A helix-borne tyrosine marks this site on a lipocalin-like domain-containing protein from Flavobacteriaceae, alongside a loop rich in hydrophobic side chains. The binder is a 65-residue minibinder with two helices.

Target: MNKKLTLLFSIIILLSCNGIKKERNIDGNWYSSSLIKLENGEIDYAEIFIKNDTVHICSEYVLMMFPRNIILEKDSLFFFSKMDSNFKGNILTQTKNSFELGIDNEHKRIYYKLENVKNLESLINEEITEKEFYFEFNERRINRYEKLGIKN

Starting design: SLDDYLKEREEIKKEAFKLSRRLEELEEEGDEENEEEIREIEEKLSDLEFDYNANWQDIMKELKQ

Backbone model:
Amino acid sequence: MNKKLTLLFSIIILLSCNGIKKERNIDGNWYSSSLIKLENGEIDYAEIFIKNDTVHICSEYVLMMFPRNIILEKDSLFFFSKMDSNFKGNILTQTKNSFELGIDNEHKRIYYKLENVKNLESLINEEITEKEFYFEFNERRINRYEKLGIKN
Amino acid sequence: SLDDYLKEREEIKKEAFKLSRRLEELEEEGDEENEEEIREIEEKLSDLEFDYNANWQDIMKELKQ
Repeated sequence: MNKKLTLLFSIIILLSCNGIKKERNIDGNWYSSSLIKLENGEIDYAEIFIKNDTVHICSEYVLMMFPRNIILEKDSLFFFSKMDSNFKGNILTQTKNSFELGIDNEHKRIYYKLENVKNLESLINEEITEKEFYFEFNERRINRYEKLGIKN
Repeated sequence: SLDDYLKEREEIKKEAFKLSRRLEELEEEGDEENEEEIREIEEKLSDLEFDYNANWQDIMKELKQ
């Protein structure tokens, strides 16, 4: 088989594998934070739940009452509102347990798989109370500060 | 107290979900006659969301102590 035909087959095989992986999947419960302390003394700890083209968000500053719609177009992630779509970044890398969202390696945020069951998904499904979630969220926030070696 | 904040959150959610459902009904109708009511509901929802987030920040202050 000549080199051009072998290269063509290799390209076809790669395209076929990508086509079999219908779409990038970031569904699940995730957490993230700044890797160092921000100017306000916090790490902006946040948890999100992604499913059915929506995201639920809980951070140190906001617990959203309503989910936001999301659009993932190839690697580009948008949050959708009535007024506009807001580009949130590109998925730069993805593993089984994490994904990176941002513009480049210097302007990105890392989302890690949240393994705990008492999460936003459980709250939304009414499997746990809001009070139960708040204590769990804060305990995880504190643990994240400790893991990063940052005193709060 | 945390219990008082939780009660306030339930009240805000009940009103917000009621308004949100009413808004969906009005938007599905698509009548221009509904535009003023739609805007009034959107303003109320914005106010409720602000209160909901202010309440959350108070909860976070209490949890951080």

All structures and outcomes here are computed, reflecting how good an interface looks in prediction, with no experiment behind them.

That tyrosine, the target's Tyr134, meets both binder helices at the start. Binder Trp56 touches it and also reaches the target loop, which runs on through Met65 and Phe66. Every edit is to the binder, and each variant is built on and compared with the working design, the best so far.

## Positions 16, 17 and 53

Ala16→Gly and Phe17→Tyr alter residues lying against the target's Phe66, the alanine also against Met65, while Asn53→Gln lengthens one resting on target Val62. The predicted outcome is a gain in binding, and this becomes the working design. Gln53 now hydrogen-bonds to the backbone of target Leu63, Tyr17 stays on Phe66, and Gly16 makes little contact. The amide's longer reach may help, though no edit is isolated.

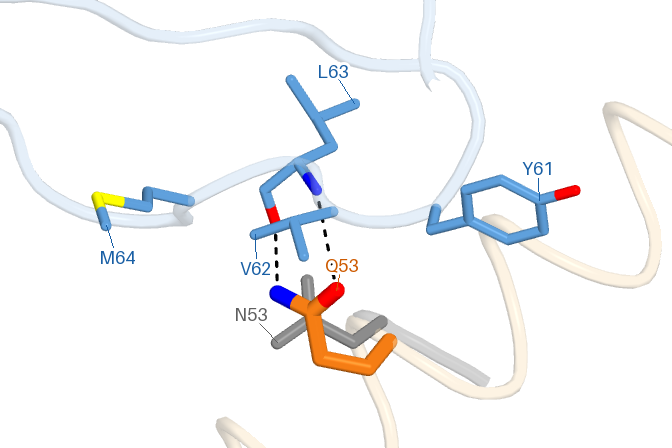
Asn53→Gln beside target residues Tyr61 to Met64, with the old side chain gray, the new one orange and the target's residues blue. Each close-up shows one of several predicted models, with close polar atoms joined by dashes; the text counts only contacts that most of the models share.

## Positions 49 and 57

Glu49→Asp shortens a residue grazing the target loop, and Gln57→Asn one hydrogen-bonded to the backbone of target Tyr61. Affinity is estimated to be lower than the working design's, so neither is kept. Asp49 still only grazes the loop, and Asn57 loses the hydrogen bond. Shorter reach at either position could be responsible.

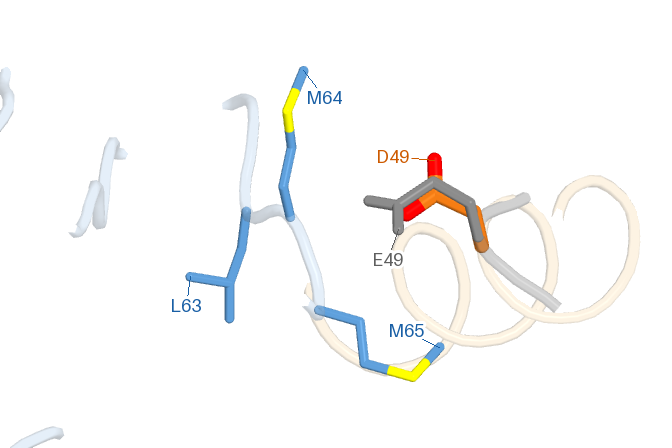
Glu49→Asp near the target's Leu63, Met64 and Met65.

## Positions 6, 9 and 27

Leu6→Pro and Arg9→Asn replace residues packed against target Tyr134, and Glu27→Arg reverses a charge paired with target Lys82. Predicted binding strength shrinks, and the edits are dropped. Asn9 hydrogen-bonds to the target's Glu130 and Tyr134, but Pro6 hardly makes contact and the Lys82 salt bridge is gone. Together, the losses seem to outweigh the new polar contacts.

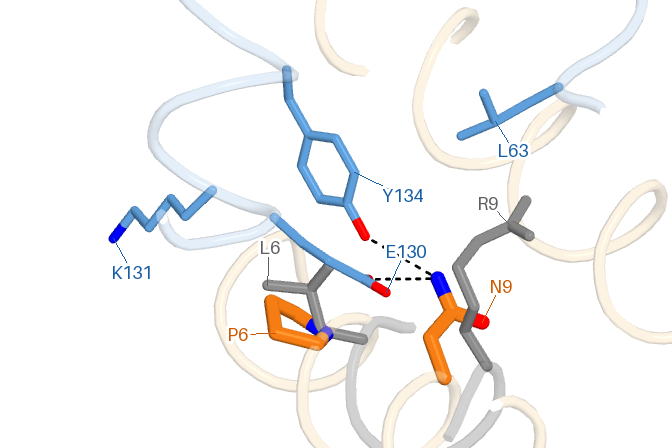
Arg9→Asn and Leu6→Pro with the target's Glu130, Lys131 and Tyr134.

## Positions 3 and 13

Asp3→Phe and Lys13→Asn replace the salt-bridge partners of the target's Lys131 and Glu130, respectively. Afterward, computed affinity is far lower, and the working design stands. The binder cannot be placed reliably, so there are no new contacts to read. The charge pairs may have helped position the first helix.

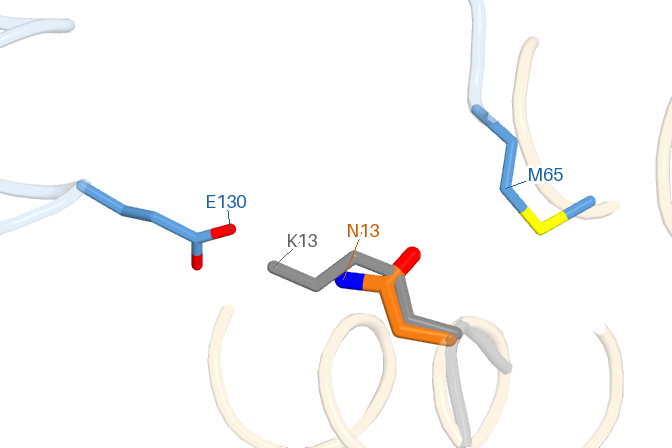
Lys13→Asn, laid onto the earlier design's pose, with target Met65 and Glu130.

## Positions 2, 10 and 24

The edits are Leu2→Gln, Glu10→Lys and Glu24→Gln. The old residues respectively pack against the target's Lys131, sit near its like-charged Glu130 and brush its Lys82. The predicted outcome is a large loss of binding, and the variant is set aside. Neither Gln2 nor Lys10 holds a steady contact, and binder Lys13 loses its bridge to Glu130. Placing an opposite charge near an acid does not guarantee a salt bridge, and losing the leucine's packing may add to the cost.

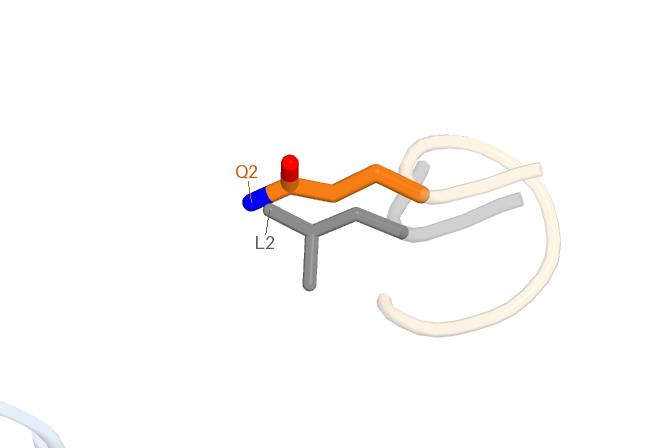
Leu2→Gln, with the old binder laid onto the new pose and no target residue near enough to draw.

## Positions 9 and 18

Arg9→Gln changes a residue lying on target Tyr134, and Lys18→Ala one with no lasting target contact. Estimated affinity is higher than the working design's, and both edits go forward. Gln9 keeps the packing, while Ala18 stays clear of the target. Elsewhere, binder Tyr17 gains packing and a backbone hydrogen bond with target Met65, and binder Glu10 eases away from target Glu130. A small resettling of the first helix may explain the gain.

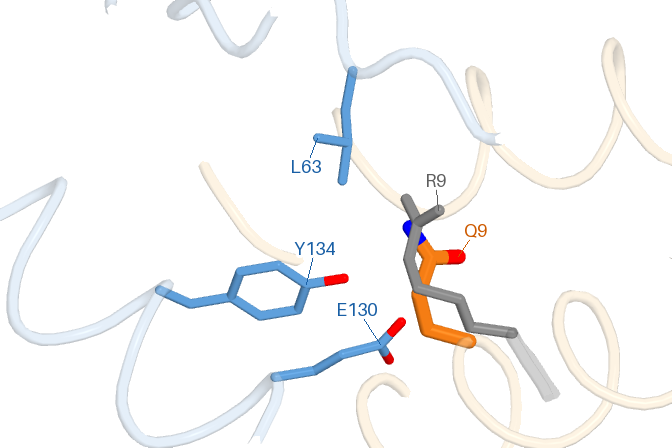
Arg9→Gln with the target's Leu63, Glu130 and Tyr134.

## Positions 53, 56 and 60

Here Gln53→Leu, Trp56→Tyr and Met60→Tyr come together. Gln53 bonds to the target loop's backbone, and Met60 lies on target Glu60 and Phe137. Trp56 nestles among the target's Cys58, Val62, Leu63, Tyr134 and Phe137, hydrogen-bonding to the backbone of its Ser59. Modelled binding weakens sharply, and nothing is kept. No trustworthy pose emerges. The tryptophan is the natural suspect, since tyrosine matches neither its size nor its hydrogen-bond geometry, but the other edits may contribute.

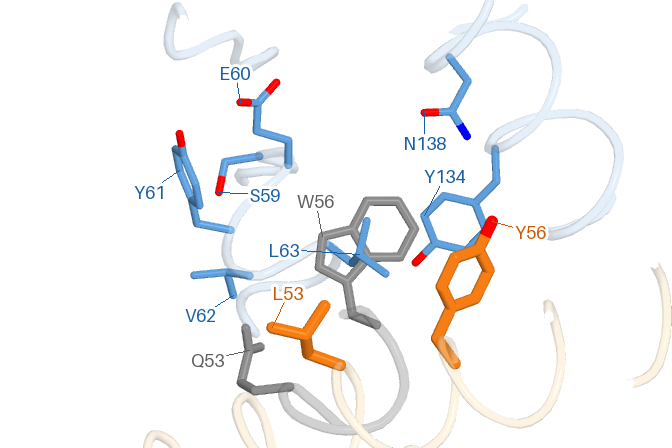
Trp56→Tyr and Gln53→Leu with target residues Ser59 to Leu63, Tyr134 and Asn138.

## Positions 6, 17 and 57

Leu6→Lys alters a contact with the target's Lys131 and Tyr134, while Tyr17→Phe and Gln57→Asp change residues bonded to its backbone at Met65 and Tyr61. After these edits, predicted affinity is much lower, and they are discarded. The pose is too uncertain to interpret, though a lysine facing target Lys131 could plausibly be repelled.

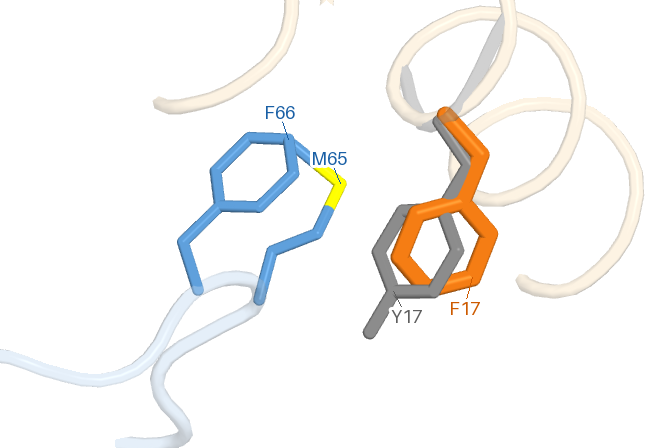
Tyr17→Phe, laid onto the earlier design's pose, with target Met65 and Phe66.

## Positions 27 and 60

Glu27→Gln neutralizes the partner of target Lys82, and Met60→Ala trims the side chain on target Glu60 and Phe137. The computed outcome is a large loss of binding, so the working design stays. Gln27 merely brushes target Asn69, Ala60 sits against target Tyr134, and binder Gln53 loses its backbone hydrogen bond. Removing methionine's bulk may let the second helix settle less favorably.

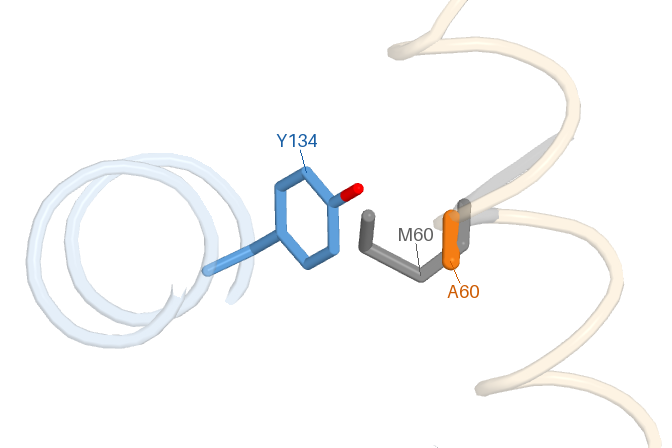
Met60→Ala with target Tyr134, the old binder laid onto the new pose.

## Positions 9, 12 and 27

Gln9→Leu changes a contact with target Tyr134, Ile12→Trp enlarges a residue skimming target Met65, and Glu27→Gln again neutralizes the partner of target Lys82. Affinity is estimated to be close to that of the working design, which is retained. Leu9 stays on Tyr134, and Trp12 spreads over the target's Leu63, Met65 and Phe66. Either this packing offsets the lost salt bridge or the bridge matters little, which would implicate Met60→Ala in the previous variant.

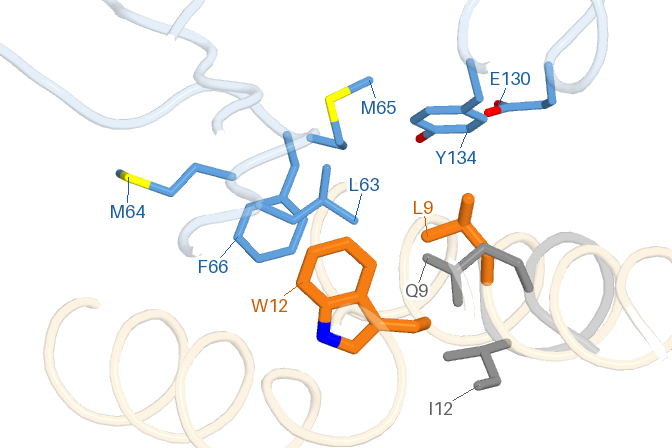
Gln9→Leu and Ile12→Trp with target residues Leu63 to Phe66, Glu130 and Tyr134.

## Positions 10 and 35

Glu10→Ala removes an acid that just reaches target Glu130, and Glu35→Ala one with no steady partner on the target. Predicted binding strength persists, and the edits are not adopted. The alanines are equally uninvolved, suggesting that neither acid contributes much.

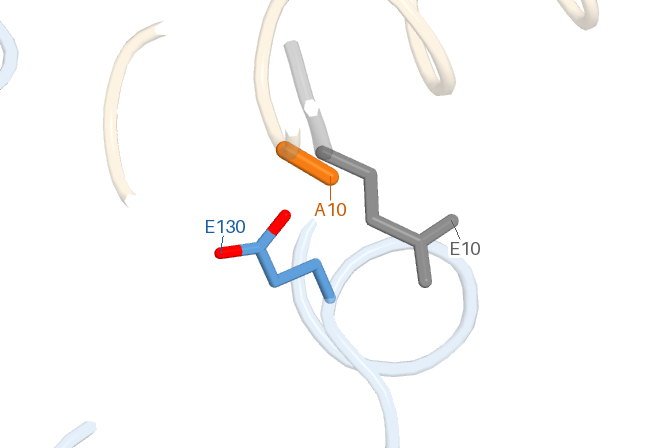
Glu10→Ala beside target Glu130.

## Positions 2 and 20

Leu2→Phe and Ser20→Asp change residues resting on the target's Phe135 and Phe66, respectively. Afterward, modelled affinity is about the same, leaving the working design in place. Both contacts survive, Phe2 adds target Lys131, and Asp20 pairs with target Lys82. The contacts do not explain why these additions bring no gain.

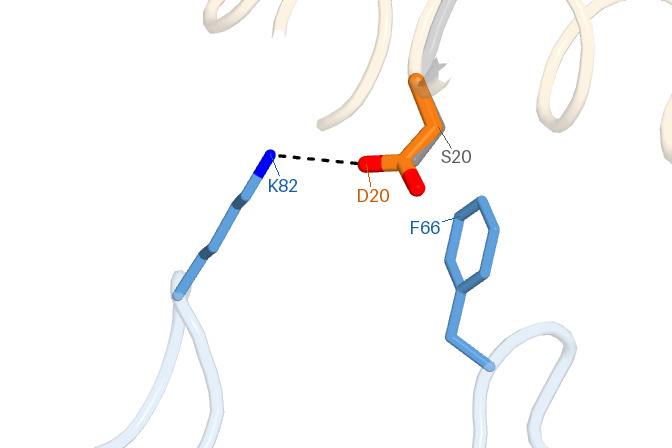
Ser20→Asp with target Phe66 and Lys82, the old binder laid onto the new pose.

## Positions 17, 20 and 53

Tyr17→Phe and Gln53→Phe replace residues hydrogen-bonded to the target loop's backbone, while Ser20→Met enlarges a contact with its Phe66. The prediction is no real change in binding, and none is carried forward. Both hydrogen bonds vanish, but each new side chain packs against the loop. Hydrophobic contact can apparently stand in for those bonds.

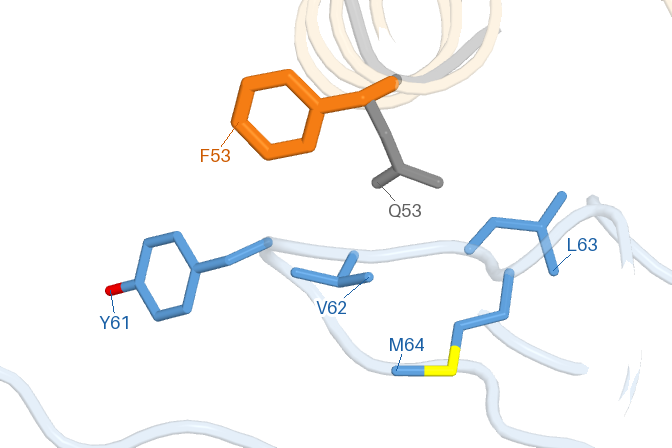
Gln53→Phe beside target residues Tyr61 to Met64.

## Positions 6 and 53

Leu6→Pro replaces the leucine on target Lys131 and Tyr134, and Gln53→Glu the amide bonded to the backbone of target Leu63. Estimated affinity is near that of the working design, which stays. Pro6 keeps Lys131, and Glu53 rests on target Val62 without the bond. New contacts from binder Gln9 and Glu10 to target Glu130 may compensate. Proline usually disrupts a helix, but perhaps costs less so near its start.

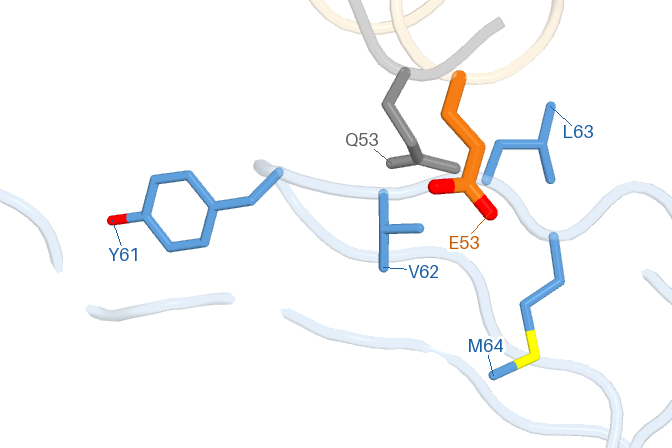
Gln53→Glu beside target residues Tyr61 to Met64.

## Positions 20 and 45

Ser20→Glu and Leu45→Phe both enlarge residues touching target Phe66. Computed binding strength falls, and both are dropped. Phe45 reaches the target's Met83 as well as Phe66, but Glu20 makes only glancing contact. Binder Tyr17 loses its hold on target Met65, and binder Glu27 its salt bridge. A long acid may suit this nonpolar patch poorly, or the added ring may crowd it.

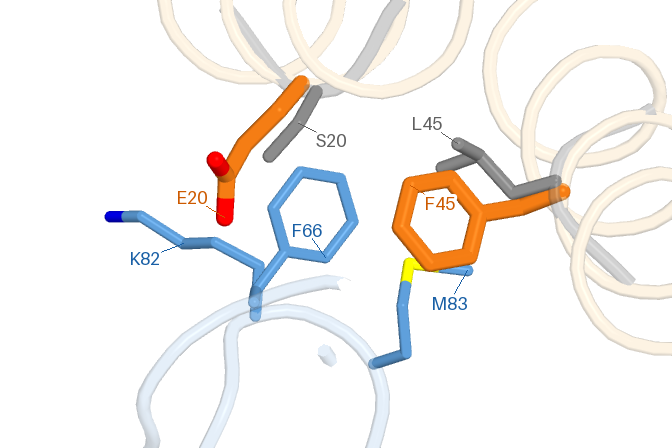
Leu45→Phe and Ser20→Glu with target Phe66, Lys82 and Met83, the old binder laid onto the new pose.

## Positions 59, 63 and 64

Ile59→Leu, Leu63→Ile and Lys64→Leu alter the binder's C-terminal end. Ile59 lies on target Tyr134, binder Leu63 on target Tyr134, Phe135 and Asn138, and Lys64 pairs with target Glu60. After the edits, predicted affinity is far lower, and the working design stands. The pose shifts: Leu59 loses steady contact, Ile63 moves to target Lys131, and Leu64 takes over Tyr134 and Phe135. Binder Leu2 and Leu6 lose packing too. Side-chain shape and the charge pair may together set the binder's register.

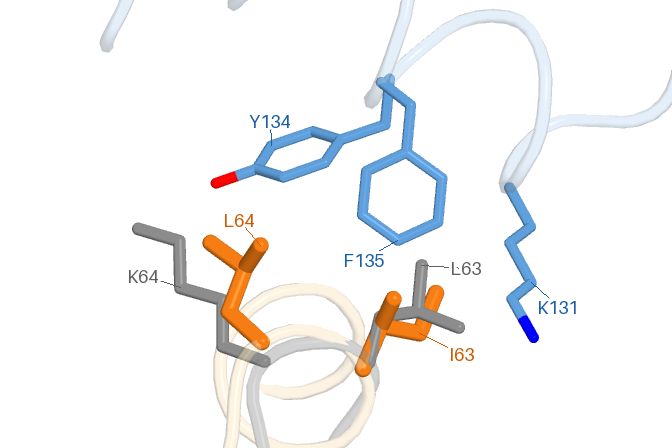
Leu63→Ile and Lys64→Leu with target Lys131, Tyr134 and Phe135, the old binder laid onto the new pose.

## Positions 49 and 52

Glu49→Asp shortens a residue now against target Phe66, and Tyr52→Ser removes a ring covering the target's Leu63, Met64 and Met65. The modelled outcome is a large loss of binding, and neither is kept. Asp49 pairs with target Arg68, and Ser52 hydrogen-bonds to the loop's backbone. These polar gains probably cannot replace the lost packing, although Glu49→Asp also featured in an earlier loss.

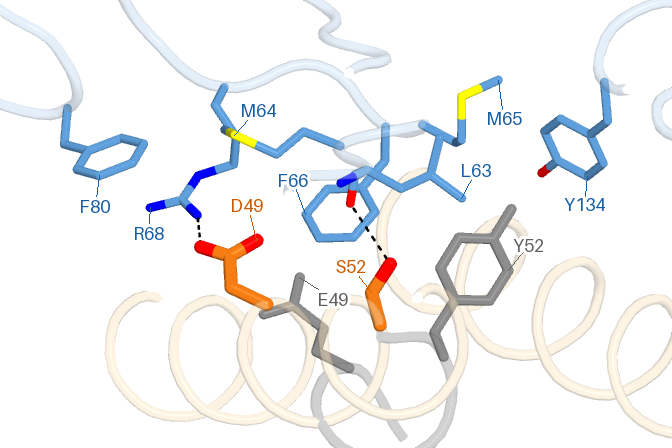
Tyr52→Ser and Glu49→Asp with target residues Leu63 to Phe66 and Arg68.

## Positions 20 and 52

Ser20→Leu replaces the serine on target Phe66, and Tyr52→Ile the ring across target Leu63 to Met65. Affinity is estimated to be higher than the working design's, and this variant takes its place. Leu20 covers the target's Phe66 and Pro67, and Ile52 its Leu63, Met65 and Phe66. A better hydrophobic fit around Phe66 seems to outweigh losses elsewhere, including binder Glu27's salt bridge and binder Met60's contact with target Phe137.

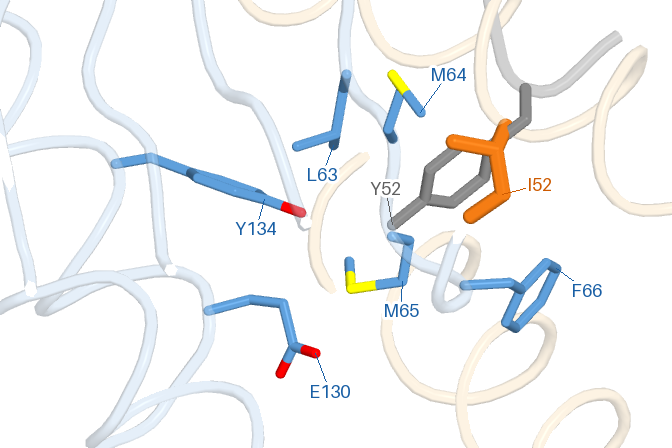
Tyr52→Ile with target residues Leu63 to Phe66, Glu130 and Tyr134.

## Positions 52 and 63

Ile52→Lys puts a charge where isoleucine meets the hydrophobic target loop, and Leu63→His changes the binder's contact with target Tyr134, Phe135 and Asn138. Predicted binding strength shrinks greatly, and the edits are discarded. Lys52 keeps target Met65 and pairs with target Glu130, but binder Lys13 loses that same partner. His63 hydrogen-bonds to Tyr134 and gives up Phe135. Both edits trade nonpolar packing for polar contacts, which is the likely cost.

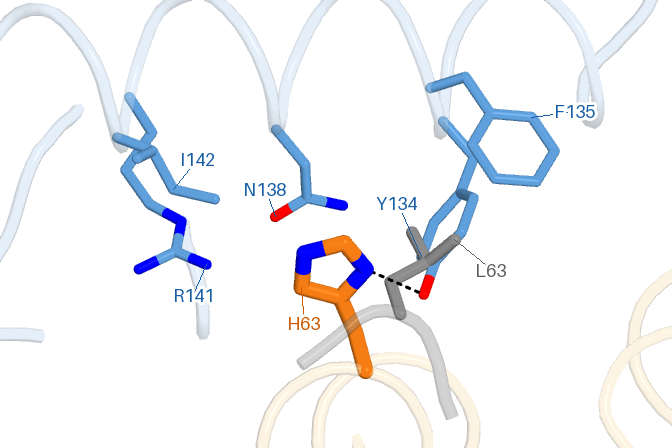
Leu63→His with the target's Tyr134, Phe135, Asn138 and Arg141.

## The final design

The best design overall is the Ser20→Leu, Tyr52→Ile variant, which also carries Arg9→Gln, Ala16→Gly, Phe17→Tyr, Lys18→Ala and Asn53→Gln. It is predicted to bind far better than the start, and its interface is modelled with confidence.

Final sequence: SLDDYLKEQEEIKKEGYALLRRLEELEEEGDEENEEEIREIEEKLSDLEFDIQANWQDIMKELKQ

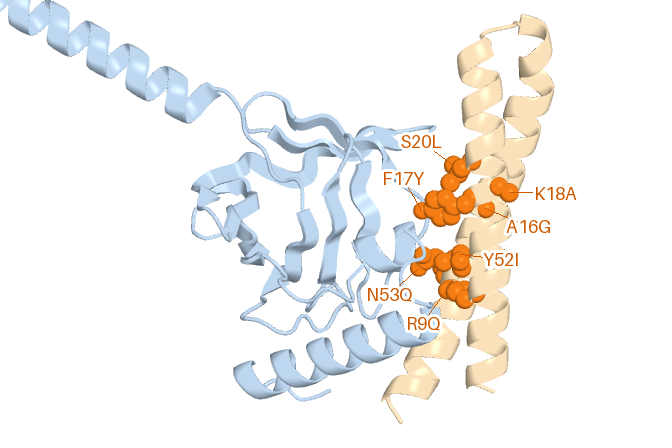
The final complex, with the target pale blue, the binder pale orange and side chains that differ from the start as orange spheres.

## What this target wants

The predictions favor hydrophobic cover of two target surfaces, the loop from Val62 to Pro67 and the helix face around Tyr134. Binder Trp56 spans both and bonds to the loop's backbone. Against the loop, the favored binder has aliphatic side chains at 20 and 52 and an aromatic ring at 17. Its Tyr17 and Gln53 add backbone hydrogen bonds, though these appear replaceable. Against the target helix, the predictions favor a hydrophobic residue at binder position 2 and keeping the binder's Ile59, Met60 and Leu63. They also favor retaining binder Lys13 and Lys64 opposite the target's Glu130 and Glu60.

Because the edits come in groups, these preferences are inferences. The predictions argue against replacing Trp56, putting a small polar or charged residue at binder position 52, trimming position 60 to alanine, or reshuffling the C-terminal side chains. They also discourage giving up nonpolar packing for a new salt bridge or hydrogen bond, a trade that repeatedly accompanies weaker predicted binding.